Side-chain swaps in a nanobody against FliT

The target was the flagellar protein FliT from Gallaecimonas: MTPPLKVQIDALARTLLASAKAREWLALARHDQTTAKLLDSLKPVPAELTAALANLKRAHQEAMALAEAEKQRLSGQINHVRDNQEGLRAYRQMEEIA

The starting nanobody, numbered sequentially along its chain, was: QVQLVESGGGLVQAGGSLRLSCTASGRTENIVVVAWFRQAPGKERDRVSAIILIDGFTWYHDSVKGRFTISRDNAKNTVYLQMNSLKPEDTAVYYCAAGEDPLWDSESDFDYWGQGTQVTVSS

Folding the sequences together gives this model.
């Protein structure tokens, strides 16, 4: 009668990855919280779930890596904008001389 | 905020068919799972079927497997439950529920609920 927990763990793994690939960062954060709550409820860990939980861990790690990569990409874009502040510096220098 | 509206319930003879619809409106972009529950008189509400919207994975309670089919039309924000070979024991109020996480173990896993639609299967 209860849906297999293994199936739900596998669905959570797919959802974590899908959210990260879609850059849905708030959804990813929600799913991360759900993952933490689920893992807390599985103490001790049932032996039949070991493979599903390993897959969830891999999916979670991959999702976090995608989030980190996007953070690094955005940081690079922000630095590029800062490097192109020559116009703003020129205006500031004009104001200081005047 | 999401609103769910069920339709398609009614009275049908045993062996007949009905199609239930669940249409979502509002901020539906975060919905990940849609499920059908049912509650027969004097019984607890129980899971019937679920669909994970990101990849189309479907789950069915053993009592309806082979007779019921859950499907979706993303363009219409609608999930369907096709109910074939209906039996008197399928008589219940059917509820559509939606969740922002892909869990469907209990009622508490779902964030939004429809009003319910009555399905009555006569002998």
């Amino acid at each position: 009668m209860t849906p297999p927990l293994k199936v739900q763990i596998d669905a959570l793994a797919r959802t974590l990855l899908a959210s990260a690939k879609a850059r849905e960062w708030l959804a990813l954060a929600r799913h991360d919280q759900t993952t933490a709550k689920l893992l807390d409820s599985l103490k001790p860990v049932p032996a039949e779930l070991t493979a599903a939980l390993a897959n969830l861990k891999r999916a979670h790690q991959e999702a976090m890596a995608l989030a980190e990569a996007e953070k690094q990409r955005l940081s690079g874009q922000i630095n590029h904008v800062r490097d192109n502040q020559e116009g703003l510096r020129a205006y500031r220098q004009m104001e200081e001389i005047a | 905020q999401v609103q769910l509206v069920e339709s398609g319930g009614g009275l049908v003879q045993a062996g007949g068919s009905l199609r239930l619809s669940c249409t979502a409106s509002g901020r539906t972009e975060n919905i990940v799972v849609v499920a059908w529950f049912r509650q027969a008189p004097g019984k607890e509400r129980d899971r019937v079927s679920a669909i994970i919207l990101i990849d189309g994975f479907t789950w069915y309670h053993d009592s309806v497997k082979g007779r019921f089919t859950i499907s979706r039309d993303n363009a219409k924000n609608t999930v369907y439950l096709q109910m074939n070979s209906l039996k008197p024991e399928d008589t219940a109020v059917y509820y559509c529920a939606a969740g922002e996480d892909p869990l469907w173990d209990s009622e508490s896993d779902f964030d939004y609920w429809g009003q319910g639609t009555q399905v009555t299967v006569s002998s």

All structures and outcomes here are computed predictions, and real binding may differ.

P102F+D105E gave a far worse predicted binder. In the nanobody's CDR3, Pro102 had rested against the target's helical residues Ala11, Leu12 and Thr15, while Asp105 made a backbone hydrogen bond to target Gln8. The variant could not be placed reliably on FliT. Phenylalanine may have crowded the helix, but the two swaps were not separated.

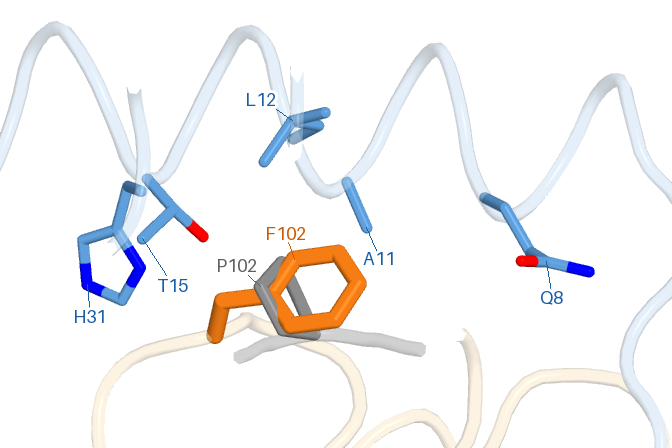
P102F is shown near Ala11, Leu12 and Thr15, with the old side chain gray, the new one orange and target residues blue. The close-ups each come from a single predicted structure, whose polar contacts are dashed; the text goes by what most predictions agree on, which may be fewer bonds.

The I52L variant was predicted to bind about as tightly as its parent, the best design so far. In CDR2, leucine touched target Ala11 just as isoleucine had, so either hydrophobic shape seemed to serve. Ile52 stayed.

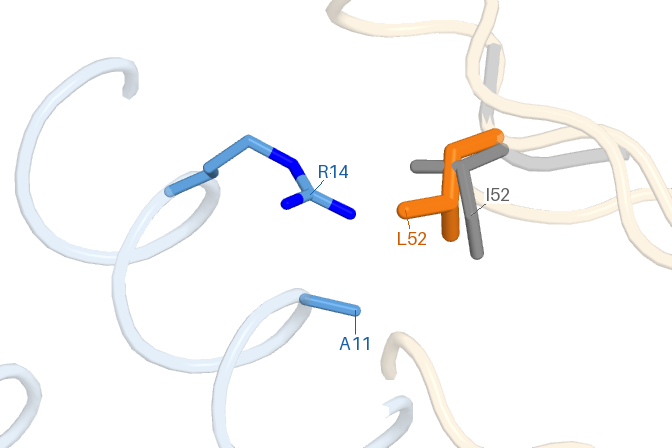
I52L is shown near target Ala11 and Arg14.

For P102A, modelled binding was weaker than the parent's. With alanine replacing the ring that lay on target Ala11, Leu12 and Thr15, no dependable binding arrangement emerged. Proline both offers a nonpolar surface and restrains the backbone, and either may have mattered.

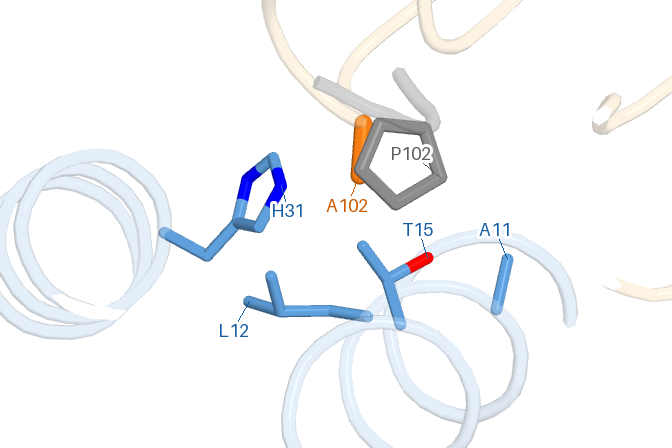
P102A is shown near target Ala11, Leu12 and Thr15.

Compared with the parent, D101V showed a loss of predicted affinity. Asp101 in CDR3 had lain against target Arg30 and Thr34, with a salt bridge to Arg30 and hydrogen bonds to His31 and Thr34. Valine's side chain can form neither kind of bond, which probably explains why the complex became uncertain.

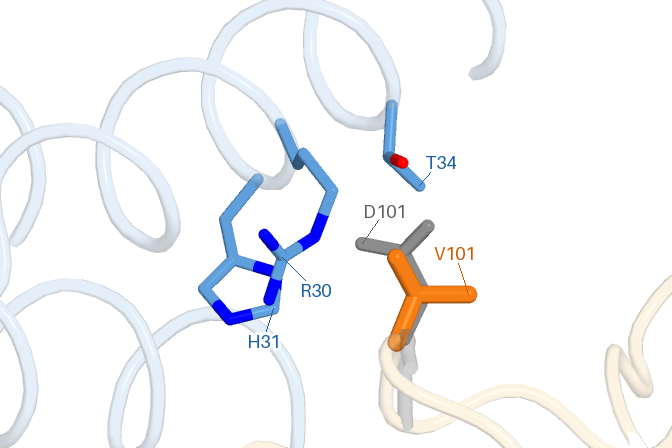
D101V is shown near target Arg30, His31 and Thr34.

F57I+D105S gave a better predicted binder and became the parent. Phe57 in CDR2 had leaned on target Val7, whereas Ile57 only grazed Val7 and Arg14. Ser105 hydrogen-bonded to target Gln8, replacing Asp105's backbone bond. Elsewhere, the nanobody's Trp59 and Asp62 gained contacts with Pro4 and Met1, respectively, in the target's N-terminal loop. A small neutral hydroxyl may suit Gln8, though neither swap could be credited alone.

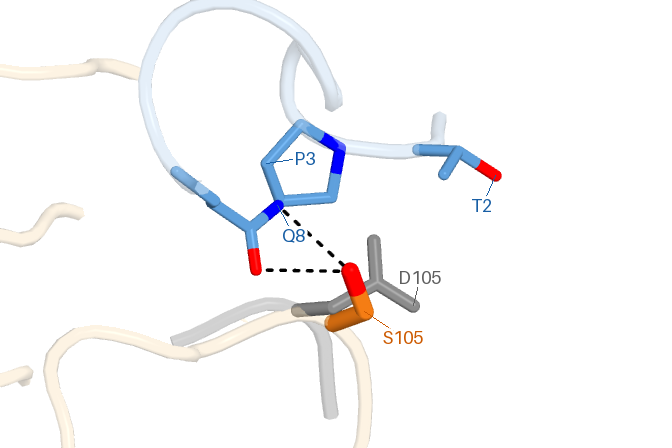
D105S is shown near target Thr2, Pro3 and Gln8.

The W104Y variant was expected to bind far more tightly than the parent and replaced it. Trp104 in CDR3 had covered target Pro3, Val7 and Gln8. Tyrosine kept the Pro3 and Gln8 contacts and the backbone hydrogen bond to Gln8, while the nanobody's Ile57 now settled against Val7. The smaller aromatic ring may have let these neighbours fit together better.

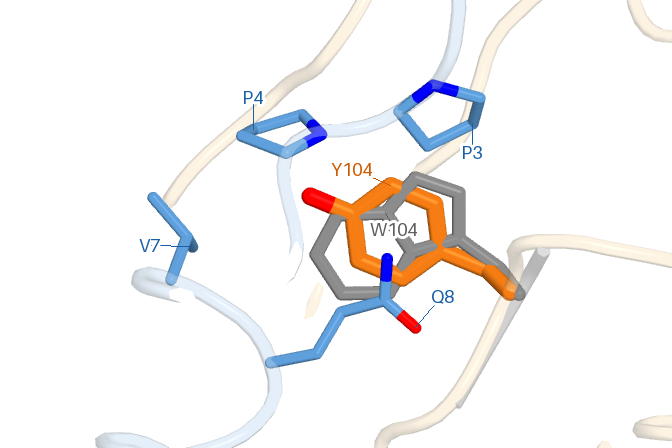
W104Y is shown near target Pro3, Pro4, Val7 and Gln8.

For P102A+L103Y, computed binding was far weaker than the parent's. The swaps removed Pro102 from its helical patch and enlarged CDR3's Leu103, which had touched target Thr34. The variant's position on FliT was unresolved. P102A had already hurt alone, so tyrosine's share was unclear.

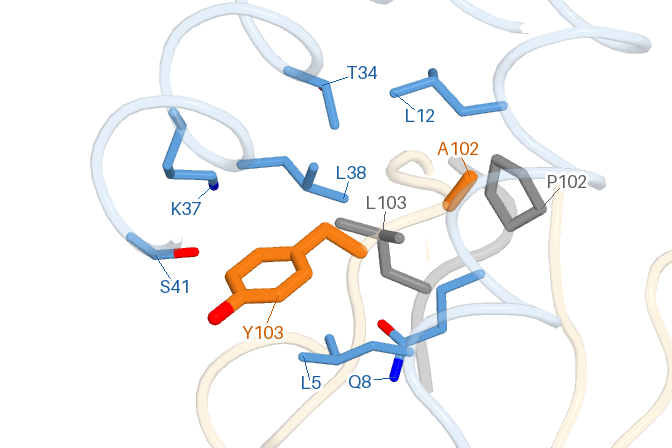
P102A+L103Y is shown with target residues including Gln8, Leu12, Thr34 and Leu38.

Relative to the parent, P102V+D111R showed a large loss of predicted affinity, with no trustworthy placement. Valine is nonpolar but lacks the ring that had met target Ala11, Leu12 and Thr15. Asp111 in CDR3 had formed a salt bridge with target Arg30, which an arginine would tend to repel. Either swap could have been responsible.

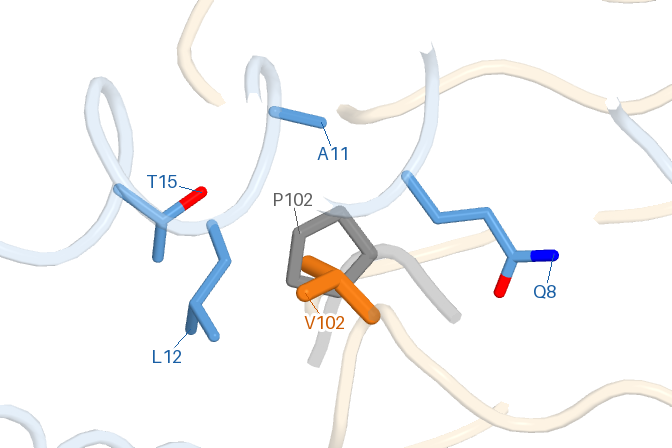
P102V is shown near target Gln8, Ala11, Leu12 and Thr15.

I52T+I54Q left predicted binding about unchanged and was not kept. These CDR2 isoleucines had touched target Ala11 and Arg14, respectively. Neither polar replacement held a lasting contact, while the nanobody's His61 gained one with target Met1. The two hydrophobic contacts therefore seemed dispensable, unless the new one compensated.

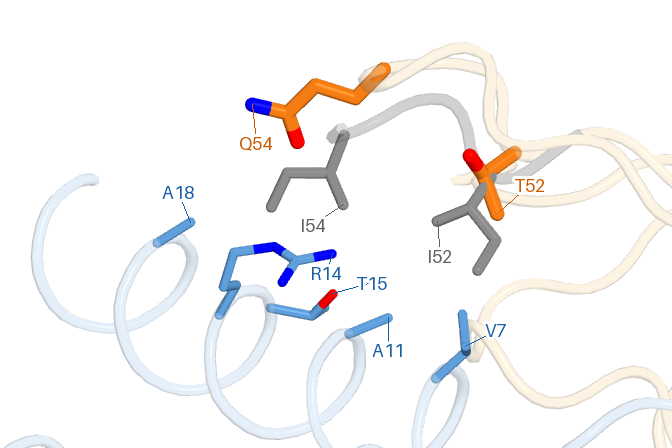
I52T+I54Q is shown with target residues including Ala11, Arg14 and Thr15.

The E100Y+P102W variant was modelled to bind far less tightly than the parent, and its placement was unreliable. Glu100 in CDR3 had lain against target Arg30 and formed a salt bridge with it. Tyrosine removed that charge, while tryptophan put a bulky ring system where proline had fitted against the helix. Both were plausible causes.

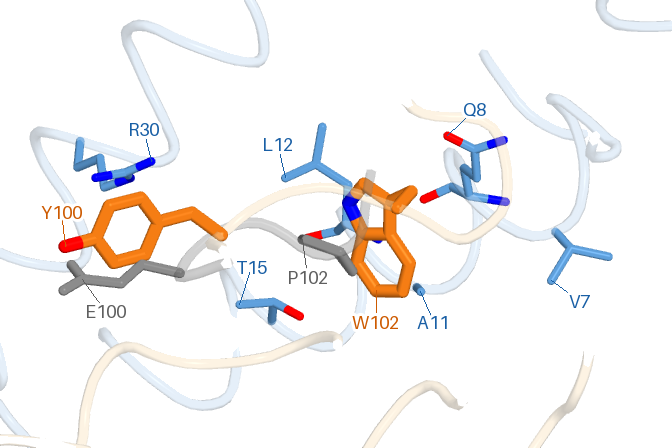
E100Y+P102W is overlaid on the parent's pose, near target Ala11, Leu12, Thr15 and Arg30.

For D111M, expected binding was far weaker than the parent's. Neutral methionine lost the salt bridge to target Arg30 and found no stable partner. The nanobody's Glu100 and Asp101 also stopped packing against Arg30, and Asp101 lost its salt bridge. A new contact from the nanobody's His61 to target Met1 did not compensate. Asp111 apparently helped organize a whole acidic cluster around the arginine.

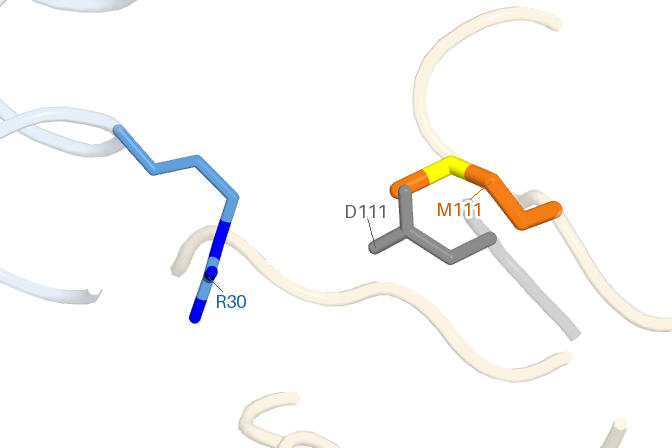
D111M is shown near target Arg30.

Compared with the parent, V32L+I54N showed a gain in predicted affinity and was carried forward. Val32 in CDR1 had only brushed target Thr15, whereas the longer leucine packed against it. Asn54 gave up the contact with target Arg14, and the nanobody's Ile52 left target Ala11. Similar CDR2 losses had been tolerated before, so leucine's reach was a plausible source of the gain, although it was not tested alone.

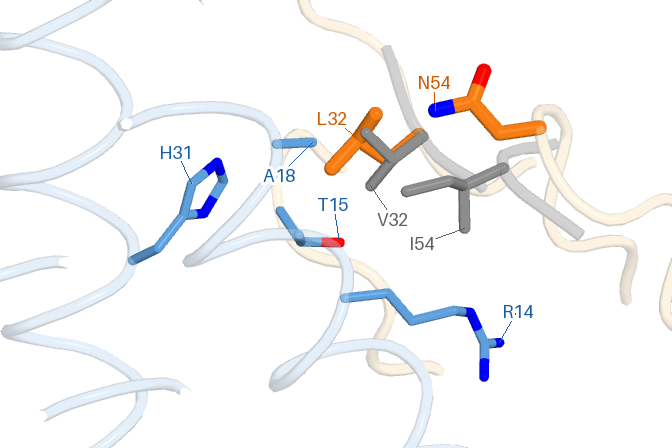
V32L+I54N is shown with target residues including Arg14, Thr15 and His31.

L103S+Y104W gave a far worse predicted binder, without a well-defined complex. Leu103 had packed against target Gln8 and Thr34, and serine offered much less surface. Tryptophan also reversed the earlier favorable swap beside target Pro3 and Gln8, so both changes may have contributed.

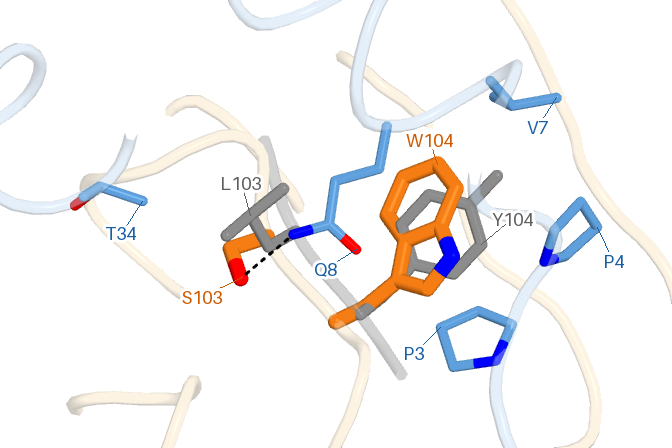
L103S+Y104W is shown with target residues including Pro3, Gln8 and Thr34.

The L103D+Y104P variant was predicted to bind far less tightly than the parent and could not be positioned with confidence. Aspartate put a charge where leucine had met target Gln8 and Thr34. Proline removed the aromatic ring beside target Pro3 and, lacking an amide hydrogen, may have disrupted the backbone bond to Gln8.

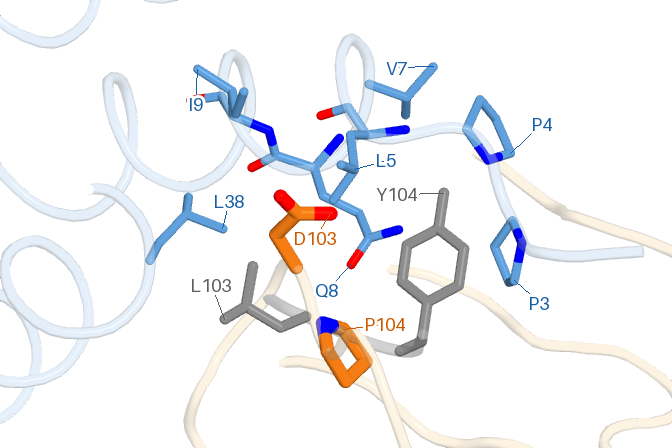
L103D+Y104P is overlaid on the parent's pose, near target Pro3, Val7 and Gln8.

For Y104I, modelled binding was far weaker than the parent's. Yet isoleucine still touched target Pro3 and Gln8 and kept the backbone hydrogen bond. The nanobody's Trp59 traded target Pro4 for Thr2, its Ile52 regained Ala11, and its Arg47 hydrogen-bonded to Met1's backbone. These contacts did not explain the drop. Perhaps a flat ring fitted here better than a branched chain.

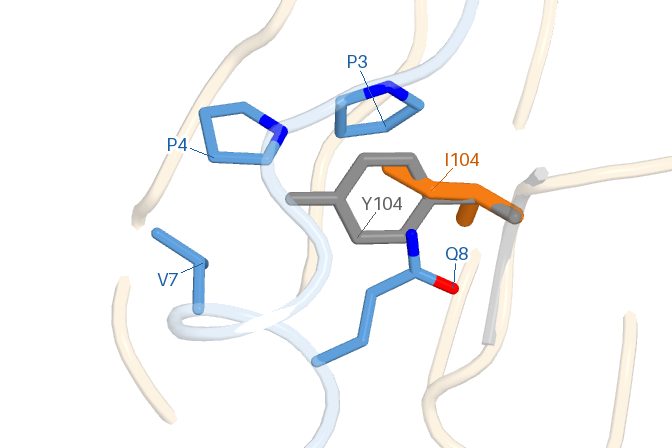
Y104I is shown near target Pro3, Pro4, Val7 and Gln8.

Relative to the parent, Y104R+S105N showed a large loss of computed affinity, and no convincing complex formed. Flexible, charged arginine replaced the ring beside target Pro3 and Gln8, and asparagine replaced the serine bonded to Gln8. Losing tyrosine may have sufficed, leaving asparagine's effect unknown.

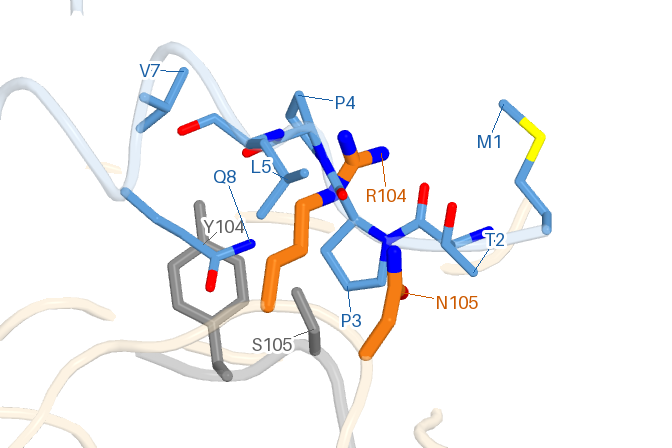
Y104R+S105N is overlaid on the parent's pose, near target Pro3, Val7 and Gln8.

The best design carried V32L+I54N+F57I+W104Y+D105S. It had a confidently modelled interface and was predicted to bind far better than the start: QVQLVESGGGLVQAGGSLRLSCTASGRTENILVVAWFRQAPGKERDRVSAIILNDGITWYHDSVKGRFTISRDNAKNTVYLQMNSLKPEDTAVYYCAAGEDPLYSSESDFDYWGQGTQVTVSS

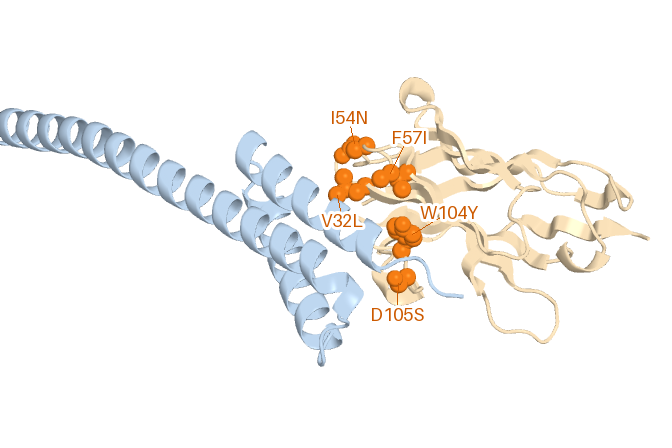
The final complex is shown with FliT pale blue, the nanobody pale orange and side chains differing from the start as orange spheres.

Overall, the predictions favored an interface carried by CDR3. They favored Pro102 against target Ala11, Leu12 and Thr15, and Tyr104 against Pro3 and Gln8, where it beat both tryptophan and isoleucine. They also favored acidic side chains around target Arg30, most clearly Asp101 and Asp111. Support for acidic Glu100, hydrophobic Leu103 and small, polar Ser105 came only from paired swaps.

Outside CDR3, the favored design set Leu32 on target Thr15, Ile57 on Val7 and Asp55 in a salt bridge with Arg14, while Arg47, Trp59 and Asp62 met the target's N-terminal loop. Nanobody positions 52 and 54 tolerated polar residues. The predictions argued against replacing Pro102, removing negative charge near target Arg30 or giving up the tyrosine at 104.